Ranking mutations in a minibinder against RsfS

The target is ribosomal silencing factor RsfS from Euzebya.

Target sequence: MPISTETITTTGDADLDRIRDQVLTAAEAACEKLAKDVAIMHVGPLVGITDYFLVFSTTNDRQLGSAVDEVEHQLRERHARKPIGREGQKESGWVVLDFGDFVVHAFTAAQRDVYELERLWSDAPRVPFTDPAAAAADG

Starting binder sequence: MSEEERRFLREAEEALEEAVRRGSQPMFFKAVGQVFLAAEARPRLYPRVKRILNRNRRRQLRVWRARQ

All structures and binding effects described here are computed predictions, not laboratory measurements.

Round 1. The predicted affinity conferred by P26I+V32Y roughly equals that of the starting design, which remains the reference, meaning the best design so far. In binder helix 2, Ile26 keeps proline's packing against target Glu87, Trp94 and Val96 and adds a backbone hydrogen bond to Glu87. Tyr32 loses valine's contacts with target Ile49 and Trp121, and the binder shifts, costing its Phe29 some packing. Gains and losses may cancel.

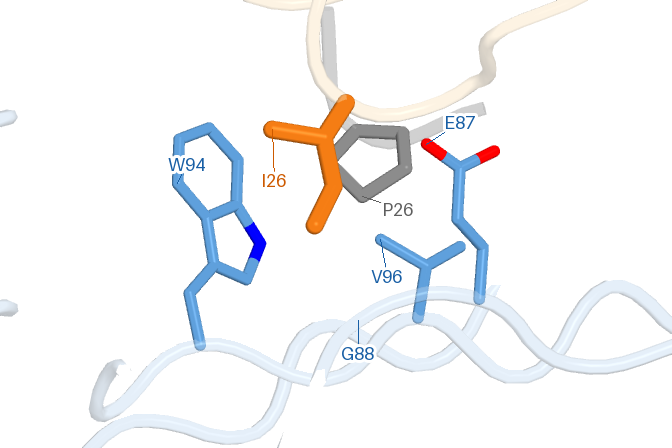
P26I beside target Glu87, Trp94 and Val96, with the old side chain gray, the new one orange and target residues blue. Throughout, dashed lines are the polar contacts of just the one model drawn; a bond that most other predictions lack is treated as absent in the text.

Round 2. Checked in silico, E40K+W64L looks like a large upgrade and becomes the reference. On binder helix 2, Glu40 places a negative charge near target Asp123, whereas Lys40 forms a salt bridge with it. On helix 3, Leu64 keeps tryptophan's contact with target Ile84 but gives up Gly85 and Glu87. Turning repulsion into attraction plausibly helps, though neither mutation is tested alone.

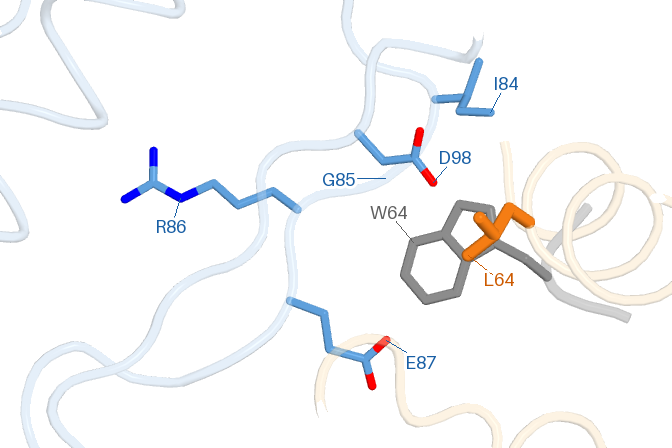
W64L near target Ile84, Gly85 and Glu87.

Round 3. If K30Y+V32A is introduced, binding is predicted to improve greatly, so both helix 2 mutations are carried forward. Like lysine, Tyr30 lies against target Trp94 and Tyr115, and it also reaches Leu120. An aromatic ring may suit this largely nonpolar patch better than a charged chain. The smaller Ala32 retains target Trp121 but lets go of Ile49, and its share in the gain is unknown.

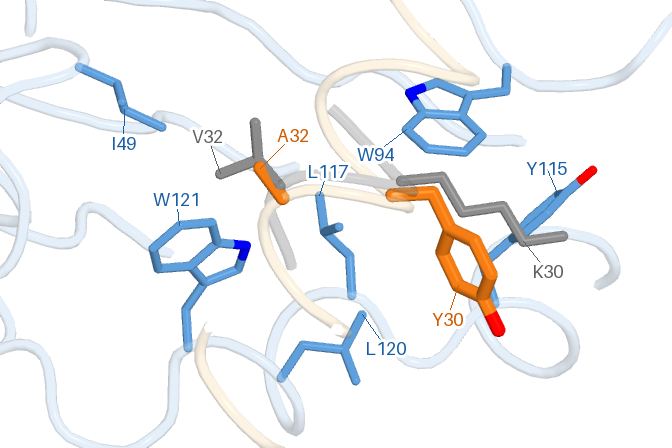
K30Y+V32A among target Ile49, Trp94, Tyr115, Leu120 and Trp121.

Round 4. The computed affinity of S24N+F29L, set against the reference, comes out far behind. Binder Phe29, on helix 2, nestles among target Ile49, Phe53, Val96, Val103 and His105. Leucine misses Ile49 and Val103, suggesting that it underfills this hydrophobic pocket. In the preceding binder loop, Ser24 only grazes target Glu87, and Asn24 finds no lasting partner.

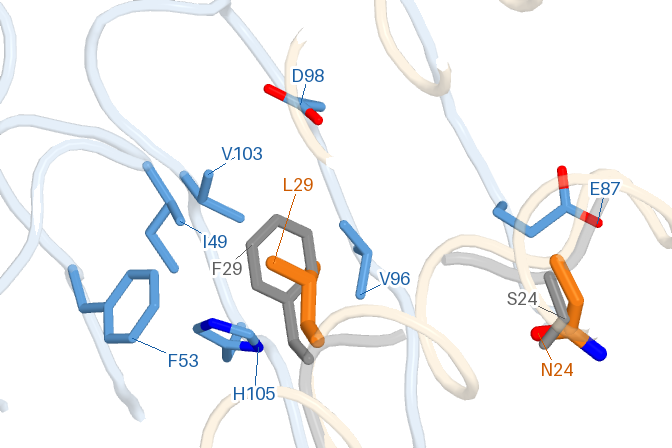
S24N+F29L with target Ile49, Phe53, Glu87, Val96, Val103 and His105.

Round 5. With Q34H+L37S in place, the binder is expected to hold the target about as before, and the reference stands. Both helix 2 positions touch target Leu120 before and after mutation, so they appear tolerant. Binder Tyr30 loses target Leu120 and binder Ala32 loses target Trp121, without evident net cost.

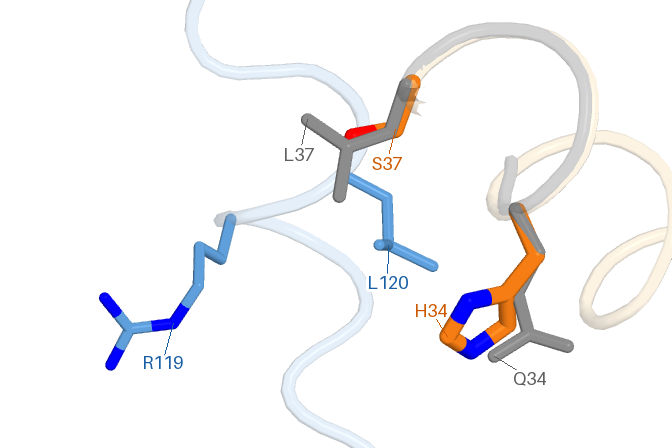
Q34H+L37S beside target Arg119 and Leu120.

Round 6. The modelled affinity conferred by F29M+G33V trails that of the reference by a wide margin. The variant cannot be placed reliably on the target, so no new contacts explain the result. Flexible methionine may replace the Phe29 ring poorly, and valine may crowd the spot where Gly33 of binder helix 2 skims target Leu120 and Trp121.

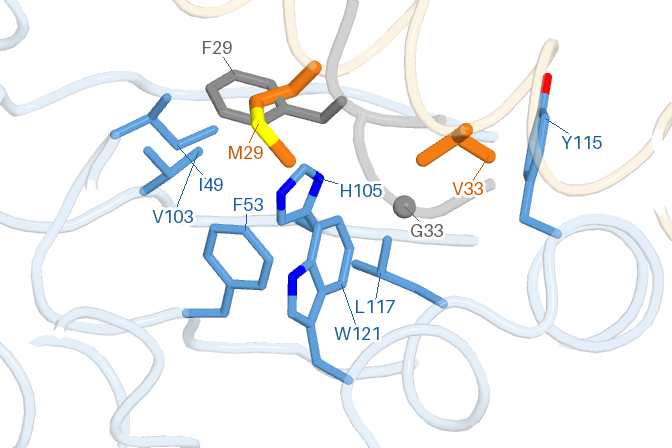
F29M+G33V with target Ile49, Phe53, His105 and Trp121.

Round 7. In silico, Y30L+R57K looks like a large downgrade. Binder Arg57, on helix 3, forms a salt bridge with target Asp98 and hydrogen bonds to the backbone of Ile49 and Gly100. Lysine keeps the bridge and the packing on Ile49 but loses those bonds, probably because it lacks arginine's broad array of donors. Binder Leu30 also drops tyrosine's contact with target Leu120, so either mutation could be responsible.

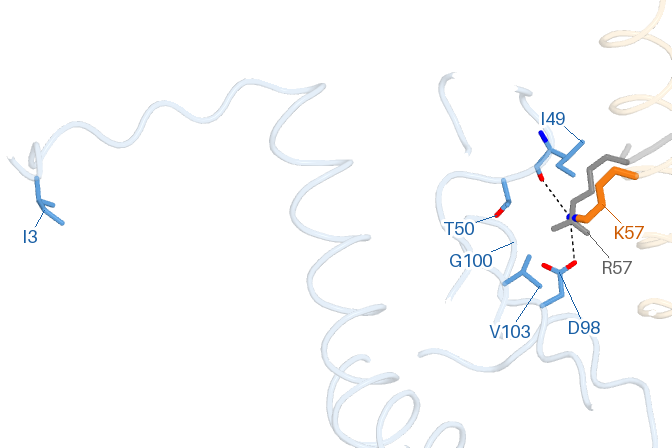
R57K near target Ile49, Asp98 and Gly100.

Round 8. If Q25G+F36Y is introduced, binding is predicted to improve, and this variant becomes the reference. On binder helix 2, Tyr36 preserves phenylalanine's packing against target Leu46, Val47 and Trp121, while its hydroxyl adds a hydrogen bond to Asp123. Gly25 sheds glutamine's side-chain contacts, including a hydrogen bond to target Asp98, but keeps the backbone bond to Glu87. Perhaps using the freed space, binder Pro26 now meets target Gly88, and binder Leu64 meets target Glu87 and Asp98.

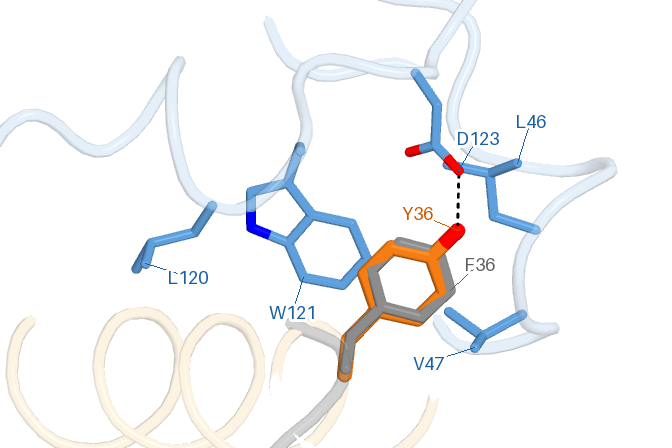
F36Y among target Leu46, Val47, Trp121 and Asp123.

Round 9. The computed affinity of L37Y+L61Y comes out about even with the reference, which is retained. Both binder leucines make only glancing contact. Tyr37 on helix 2 rests against target Leu120, while Tyr61 on helix 3 meets target Ile84 and Gly100 and hydrogen bonds to the latter's backbone. Binder Leu64 and Arg65 lose some packing, possibly offsetting these additions.

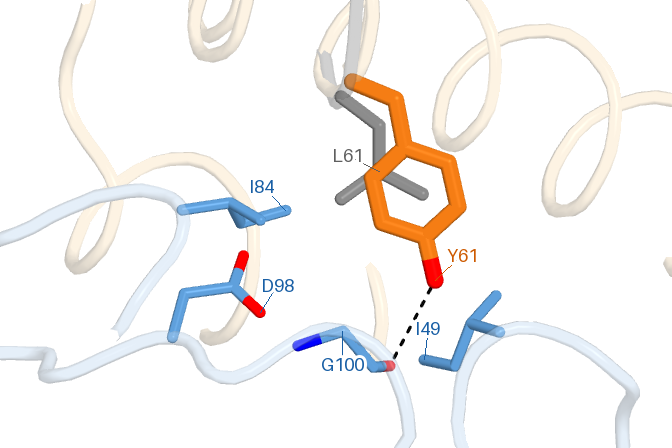
L61Y beside target Ile84, Asp98 and Gly100.

Round 10. Once it carries R57W+R67N, the binder is predicted to bind far more loosely. Trp57 lies against target Val47, Ile49, Thr50 and Phe53 but forfeits arginine's backbone bonds and its salt bridge to Asp98. Further along binder helix 3, Asn67 gives up a salt bridge to target Glu87. Extra nonpolar surface apparently cannot replace these polar links.

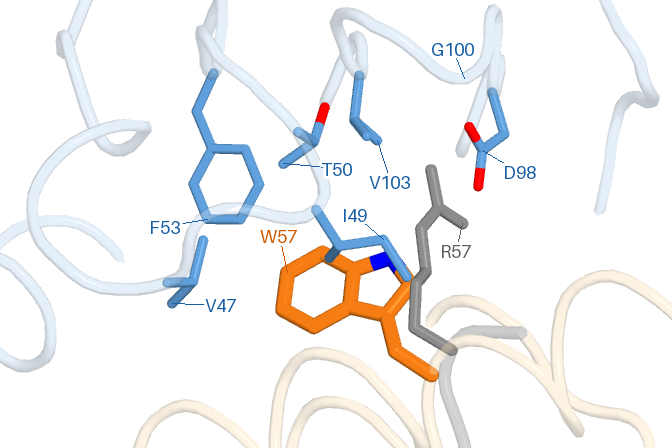
R57W among target Val47, Ile49, Thr50, Phe53 and Asp98.

Round 11. The predicted affinity conferred by F29N+L64I falls far short of the reference. Of the target pocket that surrounds binder Phe29, Asn29 touches only His105, and a small polar amide seems ill suited to such greasy surroundings. Binder Ile64 keeps target Ile84 and Glu87 but loses Gly85 and Asp98, which may add to the cost.

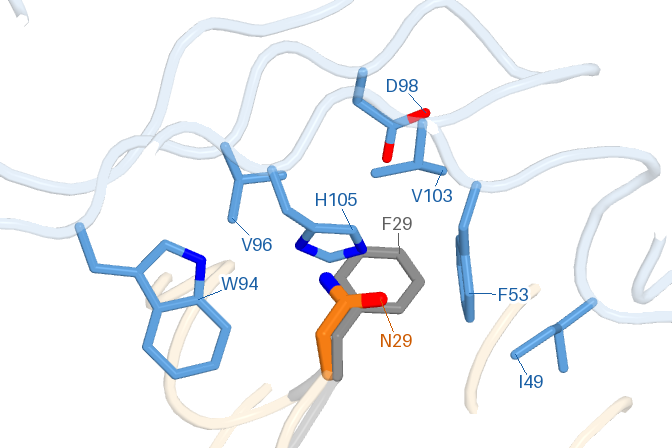
F29N with target Ile49, Phe53, Val96, Val103 and His105.

Round 12. Checked computationally, Y36R+R57I looks like a major downgrade. No dependable bound arrangement emerges, so only the old contacts offer clues. Binder Arg36 would bring charge to the nonpolar patch of target Leu46, Val47 and Trp121, while the side chain of binder Ile57 can supply neither arginine's hydrogen bonds nor its salt bridge.

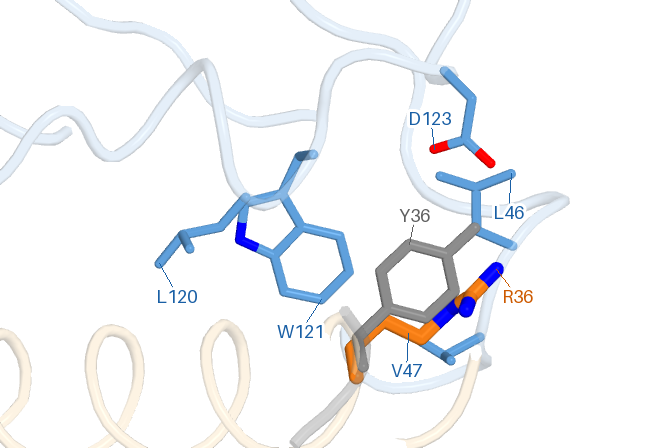
Y36R near target Leu46, Val47, Trp121 and Asp123, with the variant laid onto the earlier design's pose.

Round 13. If F29L+Y36I is introduced, binding is expected to weaken sharply. As in round 4, binder Leu29 misses target Ile49 and Val103. Binder Ile36 holds target Val47 and Trp121 but loses Leu46 and the hydrogen bond to Asp123. Branched aliphatic side chains seem to lack the reach of the rings they replace.

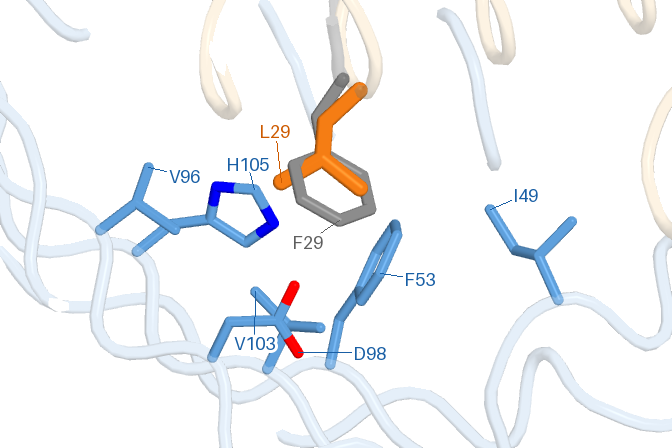
F29L among target Ile49, Phe53, Val96, Val103 and His105.

Round 14. Set against the reference, the modelled affinity of G25Y+G33A comes out far behind. Binder Tyr25 gains packing on target Gly85, Arg86, Glu87, Val96 and Asp98, plus a hydrogen bond to Asp98, and binder Ala33 presses on target Leu120 and Trp121. Meanwhile, binder Pro26 and Leu64 lose their round 8 gains. The contacts do not readily explain so large a drop, though added bulk may keep the helix from seating closely.

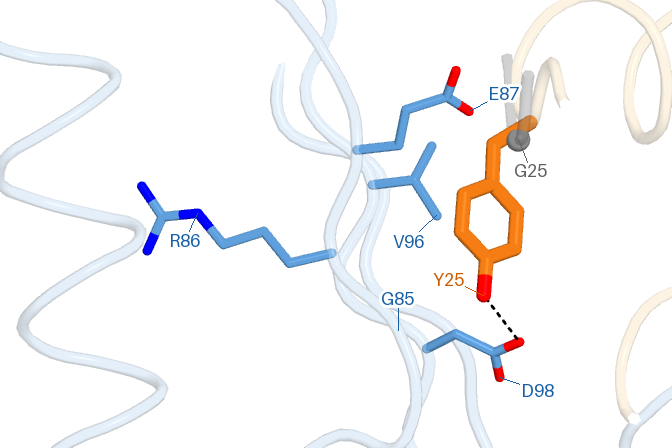
G25Y beside target Gly85, Arg86, Glu87, Val96 and Asp98.

Round 15. With Y36H+K40H in place, the binder is predicted to bind much as before, leaving the reference unchanged. Like tyrosine, His36 sits against target Leu46, Val47 and Trp121 and hydrogen bonds to Asp123. His40 trades lysine's salt bridge with that aspartate for a hydrogen bond. Histidine seems able to cover both roles.

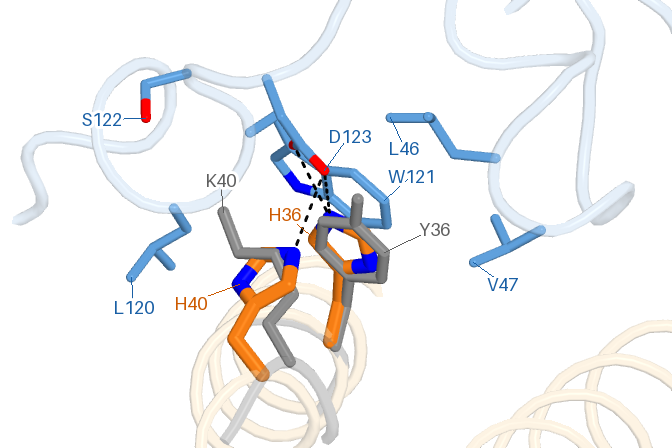
Y36H+K40H near target Leu46, Val47, Trp121 and Asp123.

Round 16. The computed affinity conferred by F29H+Y30P lags far behind that of the reference. The binder sits differently, with His29 out of the pocket and merely brushing target Glu87, and Pro30 keeping none of tyrosine's contacts. Histidine may be too polar for the pocket, and proline, lacking a backbone amide hydrogen, may distort helix 2.

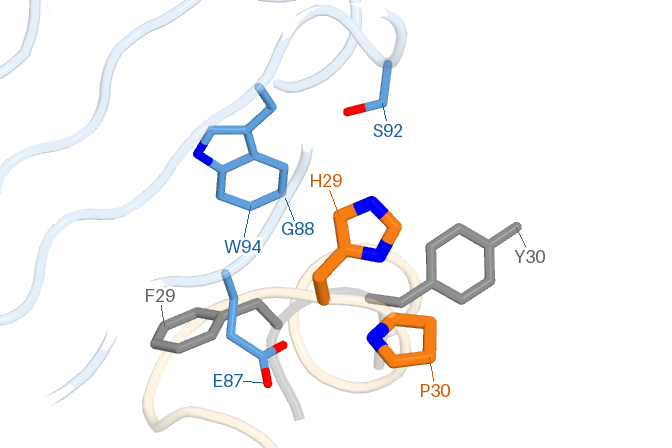
F29H+Y30P near target Glu87, Gly88, Ser92 and Trp94, with the old binder laid onto the new pose.

The best design overall is the round 8 variant, which carries Q25G+K30Y+V32A+F36Y+E40K+W64L. It is predicted to bind far better than the start, through a confidently modelled interface.

Final binder sequence: MSEEERRFLREAEEALEEAVRRGSGPMFFYAAGQVYLAAKARPRLYPRVKRILNRNRRRQLRVLRARQ

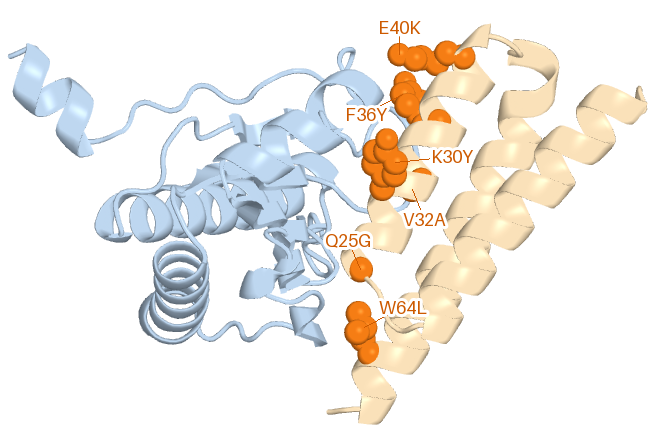
The whole final complex, with the target pale blue, the binder pale orange and side chains that differ from the start as orange spheres.

Because the mutations come in pairs, what this target wants at any one position is an inference. On binder helix 2, the predictions favor phenylalanine at 29 for the pocket around target Phe53 and Val96, and tyrosine at 30 against target Trp94, Tyr115 and Leu120. They favor a hydrogen-bonding ring, tyrosine or histidine, at binder position 36 and lysine or histidine at 40, both engaging target Asp123. Small residues suit the binder positions nearby: glycine at 25 and 33 and, less certainly, alanine at 32.

On binder helix 3, the predictions favor arginine at 57 to engage target Asp98 and the nearby backbone, leucine at 64 against target Ile84, and arginine at 67 opposite target Glu87. Binder positions 34, 37 and 61 appear tolerant. The predictions argue against replacing binder Phe29 or Arg57, even with a similar residue, and against added bulk at 33, tyrosine at 25, leucine or proline at 30, a nonaromatic residue at 36 and a negative charge at 40.